# Mutating a nanobody against the protease Prp

The target is the ribosomal processing cysteine protease Prp from Bacillota: MISVAITKRNNQYYSILFDGHAGYDDAGYDIVCSAVSVLVLNTINSIEKFTDDAMTTEFVEEDGHIFTTFPESLSEKSQVLLDAMLLGLEEIQKQYGDEYISLLYKEV

The starting nanobody, numbered sequentially along its chain: QVQLVESGGGLVRTGGSLRLSCAASGSTSDILSYKWYRQAPGLQREWIATIYLYGPPDYASSVEGRFTGSRENEETVYLYLNNLEPEDTAVYYCEVITFEEGKRYWGQGTQVTVSS

Folding the sequences together gives this model.
């Protein structure tokens, strides 16, 4: 199962955790993992490319682990990009089910 | 902060069984999942199981059907190792990831040695 944990602070995106397990040999898992990875990475890259917003990303390739934080206020561009990412993740969960992807939300 | 202690390793003959434990302390309510890894001498670390807050565990194909993970409570998980083979000889590690900081915590590991 792919885990995506999203935290907010004062109604603003604060962090995104993507966590999977490398070496899980399941075709359905591989499909969902690829789709989720592309959404998360494209969003991170788009924020970096199209905004000046502060963002820090820790990336551990061997474990399928991405942790991104937003220490400061986000521009409207970043807010829309993150909302679009979340919309796509929710659609993947609806299509493939909770056994492949878990979305967790927490106010911090 | 989360601190992890693995235990239950030892020497066992082929076909034997062991129960590994991972005990967590500190800020344990923030734990996303427990993962089990192993590392044999001269090999890369291998993911073997993930135990979630709820729902069934995931297993690597190399151990599926032989190993069973369970969550005793929020602070303790087990890995039952059955039908052990010499190729299962490794140091077994427990890992947790926390929601809030996305930090990864590891135990010191527990040695499992399977003799023929």
């Amino acid at each position: 199962m792919i885990s995506v944990a999203i935290t907010k602070r004062n109604n603003q995106y604060y962090s995104i955790l993507f966590d999977g397990h490398a070496g899980y040999d399941d075709a359905g898992y591989d499909i969902v993992c690829s789709a989720v990875s592309v959404l998360v990475l494209n969003t991170i890259n788009s924020i970096e490319k199209f905004t000046d917003d502060a963002m820090t990303t820790e990336f551990v390739e061997e474990d399928g682990h991405i942790f991104t934080t937003f220490p400061e206020s986000l521009s409207e561009k970043s807010q829309v990009l993150l909302d679009a990412m979340l919309l796509g993740l929710e659609e993947i969960q609806k299509q493939y089910g909770d056994e492949y992807i878990s979305l967790l939300y927490k106010e911090v | 902060q989360v601190q992890l202690v693995e235990s239950g390793g030892g020497l066992v003959r082929t076909g034997g069984s062991l129960r590994l434990s991972c005990a967590a302390s500190g800020s344990t309510s923030d734990i996303l999942s427990y993962k089990w890894y192993r590392q044999a001498p001269g090999l890369q670390r291998e993911w073997i199981a993930t135990i979630y807050l709820y729902g069934p565990p995931d297993y690597a194909s190399s151990v599926e059907g032989r190993f069973t993970g369970s969550r005793e409570n929020e602070e303790t998980v087990y890995l039952y190792l059955n039908n052990l083979e010499p190729e299962d000889t490794a140091v077994y590690y427990c890992e947790v990831i926390t929601f809030e900081e996305g930090k990864r915590y590891w135990g010191q590991g527990t040695q499992v040695t399977v003799s023929s």

Every structure and binding outcome here is a computed prediction, and nothing was measured.

1. The first mutant combines S29D in CDR1 with I97L and F99I in CDR3. Ser29 has no steady contact, Ile97 rests on target Leu17 and Asp19, and Phe99 covers target Ala5, Leu104 and Lys106. The predicted call: better, making this the parent. Asp29 grazes Lys106, Leu97 keeps the same partners, and Ile99 packs on Leu104. Compact hydrophobic residues may suit these target strands, though no mutation can take sole credit.

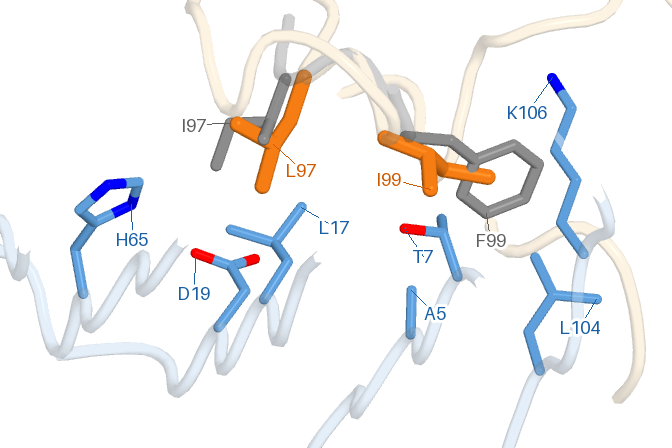
F99I and I97L near target Leu17, Asp19 and Leu104, with old side chains gray, new ones orange and target residues blue. In every panel, a dashed line is a polar contact in that particular model; the text counts only contacts that most of the models share.

2. Next come L32I and G102N. In CDR1, Leu32 packs against target Ser3, while CDR3's Gly102 brushes target Leu17, His65 and Phe67. From what the model says, the pair likely diminishes binding greatly. No reliable pose emerges, so contacts cannot tell us why.

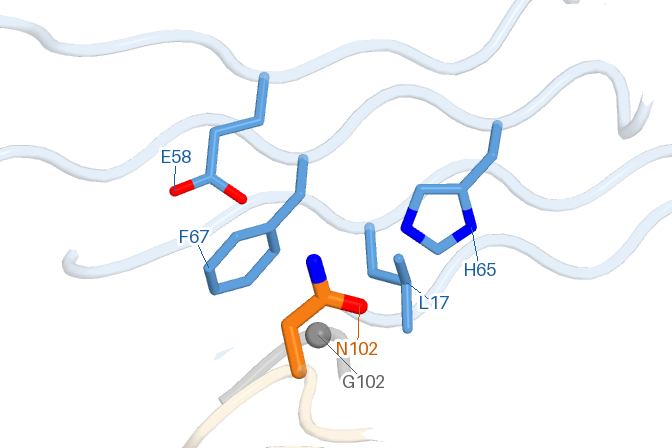
G102N with target Leu17, Glu58, His65 and Phe67.

3. L32F enlarges the side chain on target Ser3, and T98S trims a CDR3 residue that skims target Leu17. Probably, these leave the binder holding Prp less tightly in the model. Phe32 spreads across target Ser3, Val4, Ala5, Leu17 and Leu104, and Ser98 still skims Leu17. Framework Trp47 loses target Tyr24, so the ring may gain its contacts by shifting the binder.

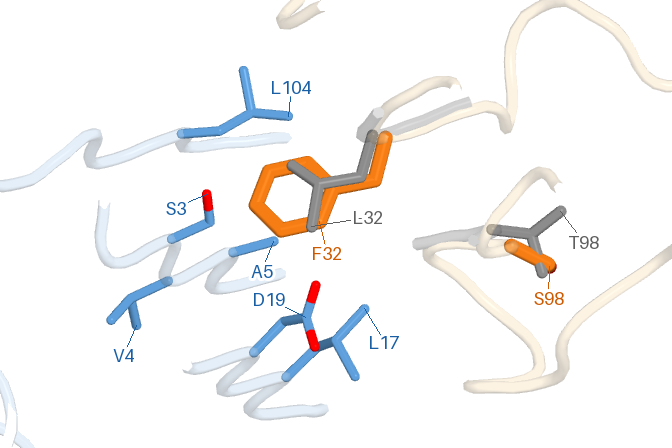
L32F and T98S with target Ser3, Val4, Ala5, Leu17 and Leu104.

4. D30N and D58S remove two acids. CDR1's Asp30 forms a salt bridge with target Lys106, and CDR2's Asp58 hydrogen-bonds to target Tyr24 and the Met1 backbone. In predicted binding, this mutant is far inferior to the parent. Asn30 only grazes Lys106, and Ser58 only grazes Met1. Losing polar anchors on two loops is the likely cause.

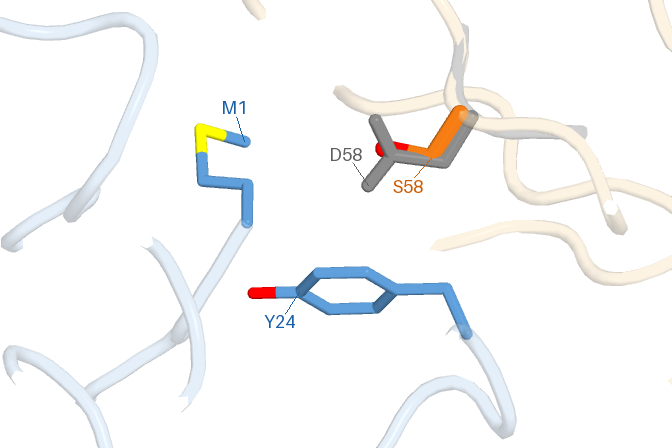
D58S beside target Met1 and Tyr24.

5. E100F replaces a CDR3 glutamate that pairs with target Arg9 and leans on target Val108. The predicted call: worse. Phe100 packs on target Thr7, Lys106 and Val108, with no salt bridge. A bulky ring may be a poor fit beside the target's C-terminus.

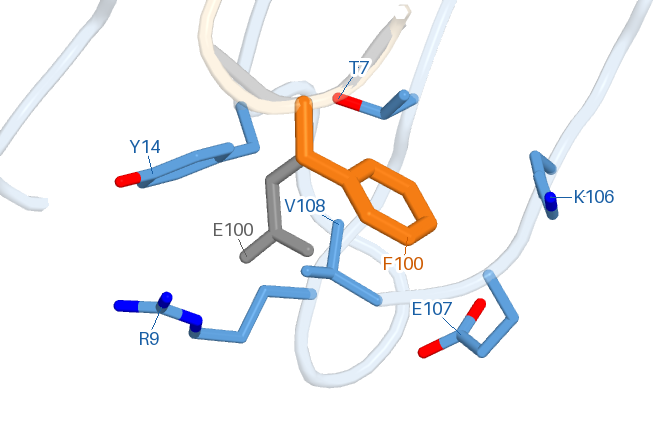
E100F with target Thr7, Arg9, Lys106 and Val108.

6. L32S puts a small polar residue where leucine meets target Ser3, and T50Y enlarges a CDR2 residue in light contact with target His21. The model suggests a large loss of binding and offers no trustworthy pose. Lost packing at position 32 or crowding at position 50 are only guesses.

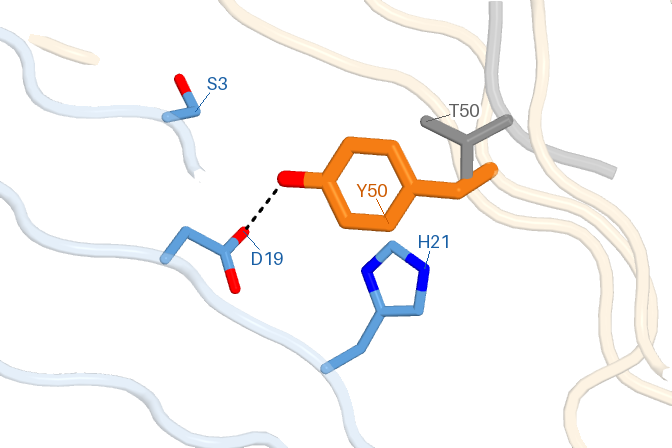
T50Y with target Ser3, Asp19 and His21.

7. D30F, L32F and T50A alter the binder's contacts with target Lys106, Ser3 and His21, respectively. The trio is expected to leave it binding much less tightly. Phe30 lies against Lys106 without a charge to pair with it, Phe32 again spreads out, and Ala50 remains at the fringe of His21. The missing salt bridge is a plausible contributor.

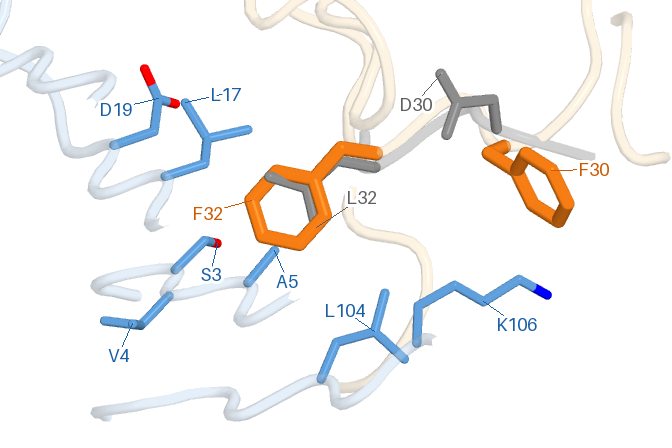
L32F and D30F with target Ser3, Ala5, Leu17, Leu104 and Lys106.

8. S33G and T50I change residues that lightly touch target Asp19 and His21, respectively. For binding Prp, the model rates this mutant far below the parent. It finds no dependable pose, leaving the cause open. Glycine could loosen CDR1, or isoleucine could crowd His21.

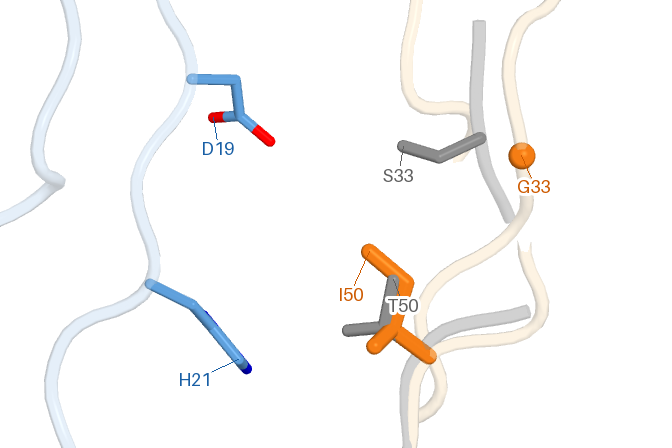
T50I and S33G, laid onto the parent's pose, near target Asp19 and His21.

9. This mutant carries L53V and Y54E in CDR2, plus E100V. Leu53 has no steady partner, Tyr54 brushes target Met1, and Glu100 meets target Arg9 and Val108. The predicted call: about the same, so the parent stays. Val53 and Glu54 make no lasting contact, while Val100 skims target Tyr14, Phe67, Lys106 and Val108. The Arg9 salt bridge appears dispensable.

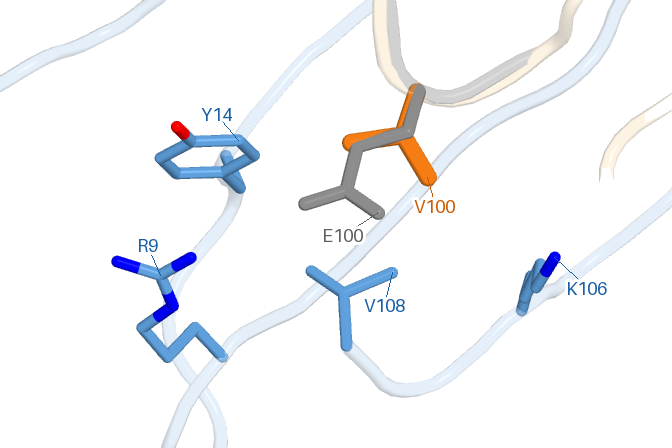
E100V with target Arg9, Tyr14, Lys106 and Val108.

10. L97Y puts an aromatic ring where leucine sits on target Leu17 and Asp19. From what the model says, it likely weakens binding. Tyr97 packs on target His65 instead, and the binder's Glu95 ends up near the like-charged target Asp63. The ring seems too large for leucine's spot.

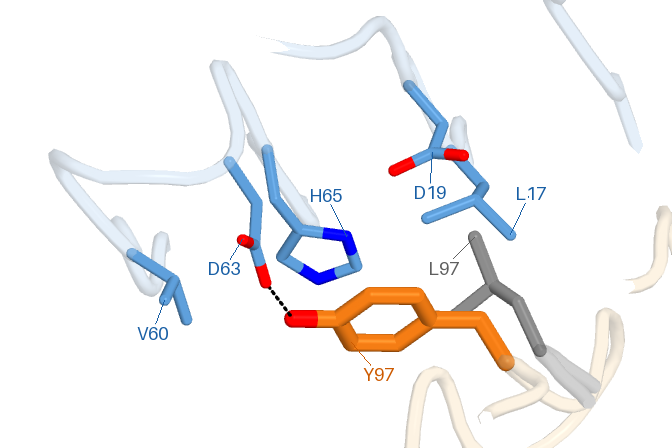
L97Y among target Leu17, Asp19, Asp63 and His65.

11. I99Y changes the residue resting on target Leu104. Probably, the modelled binder now holds on less tightly. Tyr99 covers target Ala5, Thr7, Leu104 and Lys106 and hydrogen-bonds to Lys106, but the binder's Asp30 loses its salt bridge to that lysine. Tyrosine may be displacing a more useful partner.

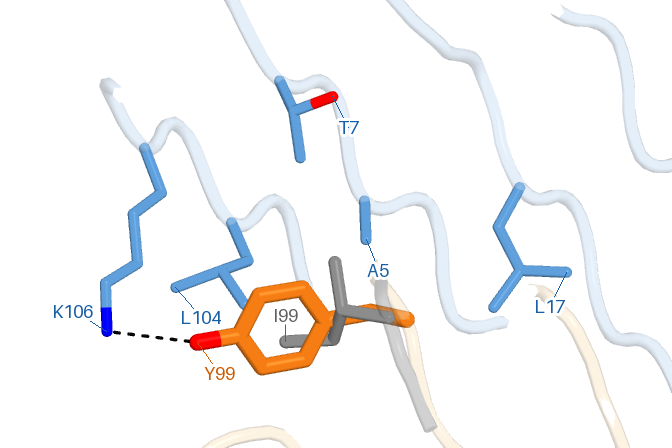
I99Y with target Ala5, Thr7, Leu104 and Lys106.

12. D30L swaps the aspartate paired with target Lys106 for a hydrophobic residue of similar size. Its predicted binding is far inferior to the parent's. Leu30 makes only glancing contact with target Leu104 and Lys106. This lone mutation suggests that charge matters here, in line with the Asn30 and Phe30 mutants.

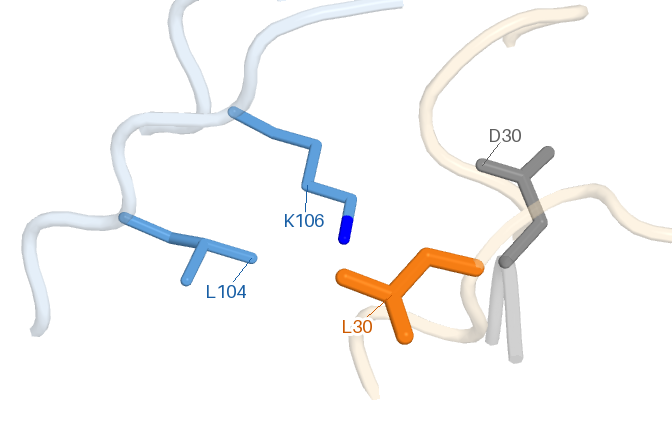
D30L beside target Leu104 and Lys106.

13. K35R and L97R place two arginines near target Asp19. CDR1's Lys35 forms a salt bridge with it, and Leu97 packs on it and on target Leu17. The predicted call: much worse. Both arginines pair with Asp19. Arg35 also reaches target Gly20 and His21, while Arg97 hydrogen-bonds to target His65 and leaves Leu17. Two bulky cations may crowd one acid, though the contacts alone look favorable.

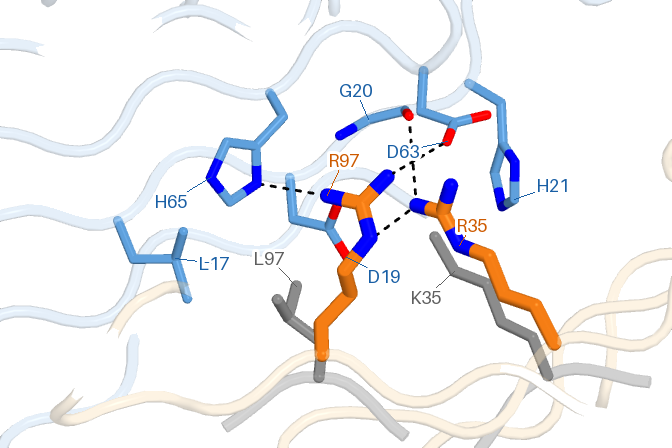
L97R and K35R with target Leu17, Asp19, Gly20, His21 and His65.

14. D29F and L32V alter CDR1, where Asp29 grazes target Lys106 and Leu32 packs on target Ser3. According to the model, they likely reduce binding. Phe29 finds no steady partner, and Val32 only brushes target Ser3 and Leu17. Shorter reach at position 32, or the lost acid near Lys106, could be responsible.

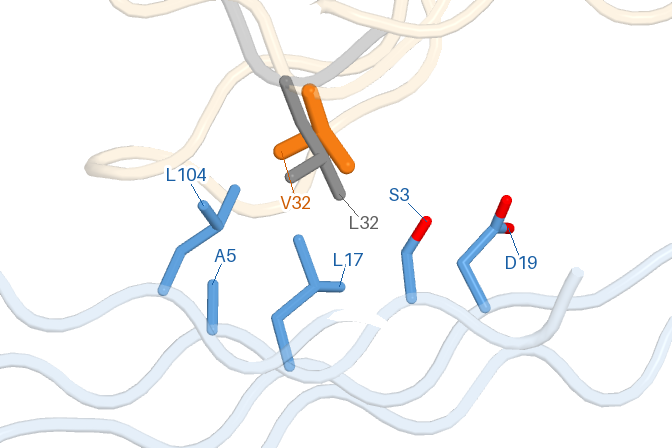
L32V with target Ser3, Ala5 and Leu17.

15. L32F, S33D and L97K come together. Leu32 rests on target Ser3, Ser33 skims target Asp19, and Leu97 lies over target Leu17 and Asp19. The binder is expected to hold about as tightly as before, and the parent is kept. Phe32 packs broadly, Asp33 hydrogen-bonds to Ser3, and Lys97 pairs with Asp19 and bonds to target His65. These gains may offset Asp33's closeness to Asp19 and the loss of the binder's Asp30 salt bridge.

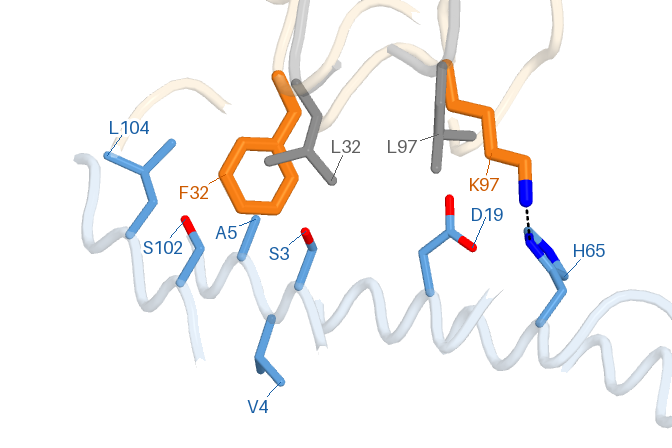
L32F and L97K with target Ser3, Val4, Ala5, Asp19, His65 and Leu104.

16. D29Y, E100I and G102N follow. Asp29 grazes target Lys106, Glu100 meets target Arg9 and Val108, and Gly102 brushes target Leu17, His65 and Phe67. The mutant is predicted to be a far poorer binder than the parent. Tyr29 still grazes Lys106, Ile100 keeps Val108, and Asn102 hydrogen-bonds to target Glu58 and His65. However, the binder's Asp30 loses Lys106 and its Trp47 loses target Tyr24. Both Asn102 mutants fare badly, hinting that this loop prefers glycine.

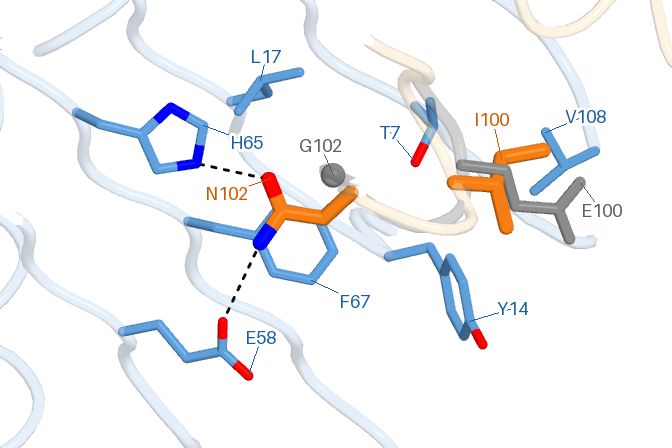
G102N and E100I with target Glu58, His65, Phe67 and Val108.

17. Y54E returns, now with E100T. Tyr54 lightly touches target Met1, and Glu100 contacts target Arg9 and Val108. The predicted call: better, and both mutations pass into the parent. Glu54 grazes Met1, while Thr100 skims the same target residues as Val100 did. A small polar residue may suit this edge, but the contacts do not explain the gain.

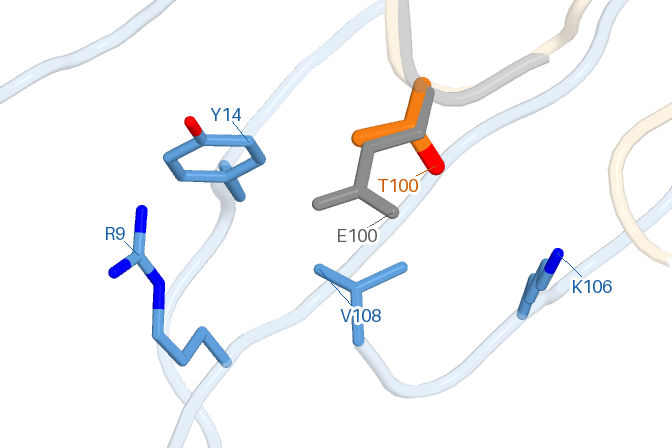
E100T with target Arg9, Tyr14, Lys106 and Val108.

18. S33R lengthens the CDR1 residue that skims target Asp19. From what the model says, it likely enhances binding, and it is carried forward. Arg33 forms a salt bridge with Asp19, while the binder's Lys35 gives up its own. Position 33 may simply offer a better angle on that acid.

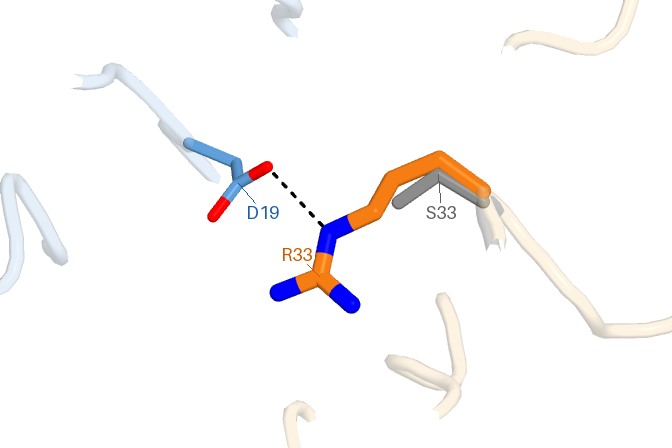
S33R beside target Asp19.

The best design is mutant 18, carrying S29D, S33R, Y54E, I97L, F99I and E100T. It has a confidently modelled interface and is predicted to bind far better than the starting nanobody.

Its sequence: QVQLVESGGGLVRTGGSLRLSCAASGSTDDILRYKWYRQAPGLQREWIATIYLEGPPDYASSVEGRFTGSRENEETVYLYLNNLEPEDTAVYYCEVLTITEGKRYWGQGTQVTVSS

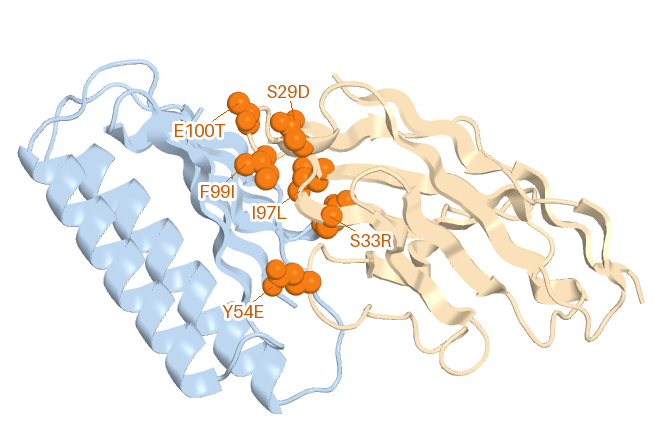
The final complex, with the target pale blue, the binder pale orange and side chains that differ from the start as orange spheres.

So what does Prp want from a binder? The predictions favor compact hydrophobic packing flanked by matched charges. The binder's Leu32, Leu97 and Ile99 cover target Ser3, Ala5, Leu17 and Leu104. Its Asp30 pairs with target Lys106, Arg33 with target Asp19, and Arg104 with target Asp63. On the target's loops, binder Trp47 packs on His21 and Tyr24, while binder Tyr52 and Asp58 hydrogen-bond to the Met1 backbone.

The predictions disfavor removing the acid at binder position 30, putting aromatic rings at 97, 99 or 100, and placing arginines at both 35 and 97. They also lean toward keeping Leu32, Thr50 and Gly102, although those were only ever changed alongside other residues. Extra contacts alone are a poor guide here, since larger side chains often touch more of Prp while an existing interaction slips away.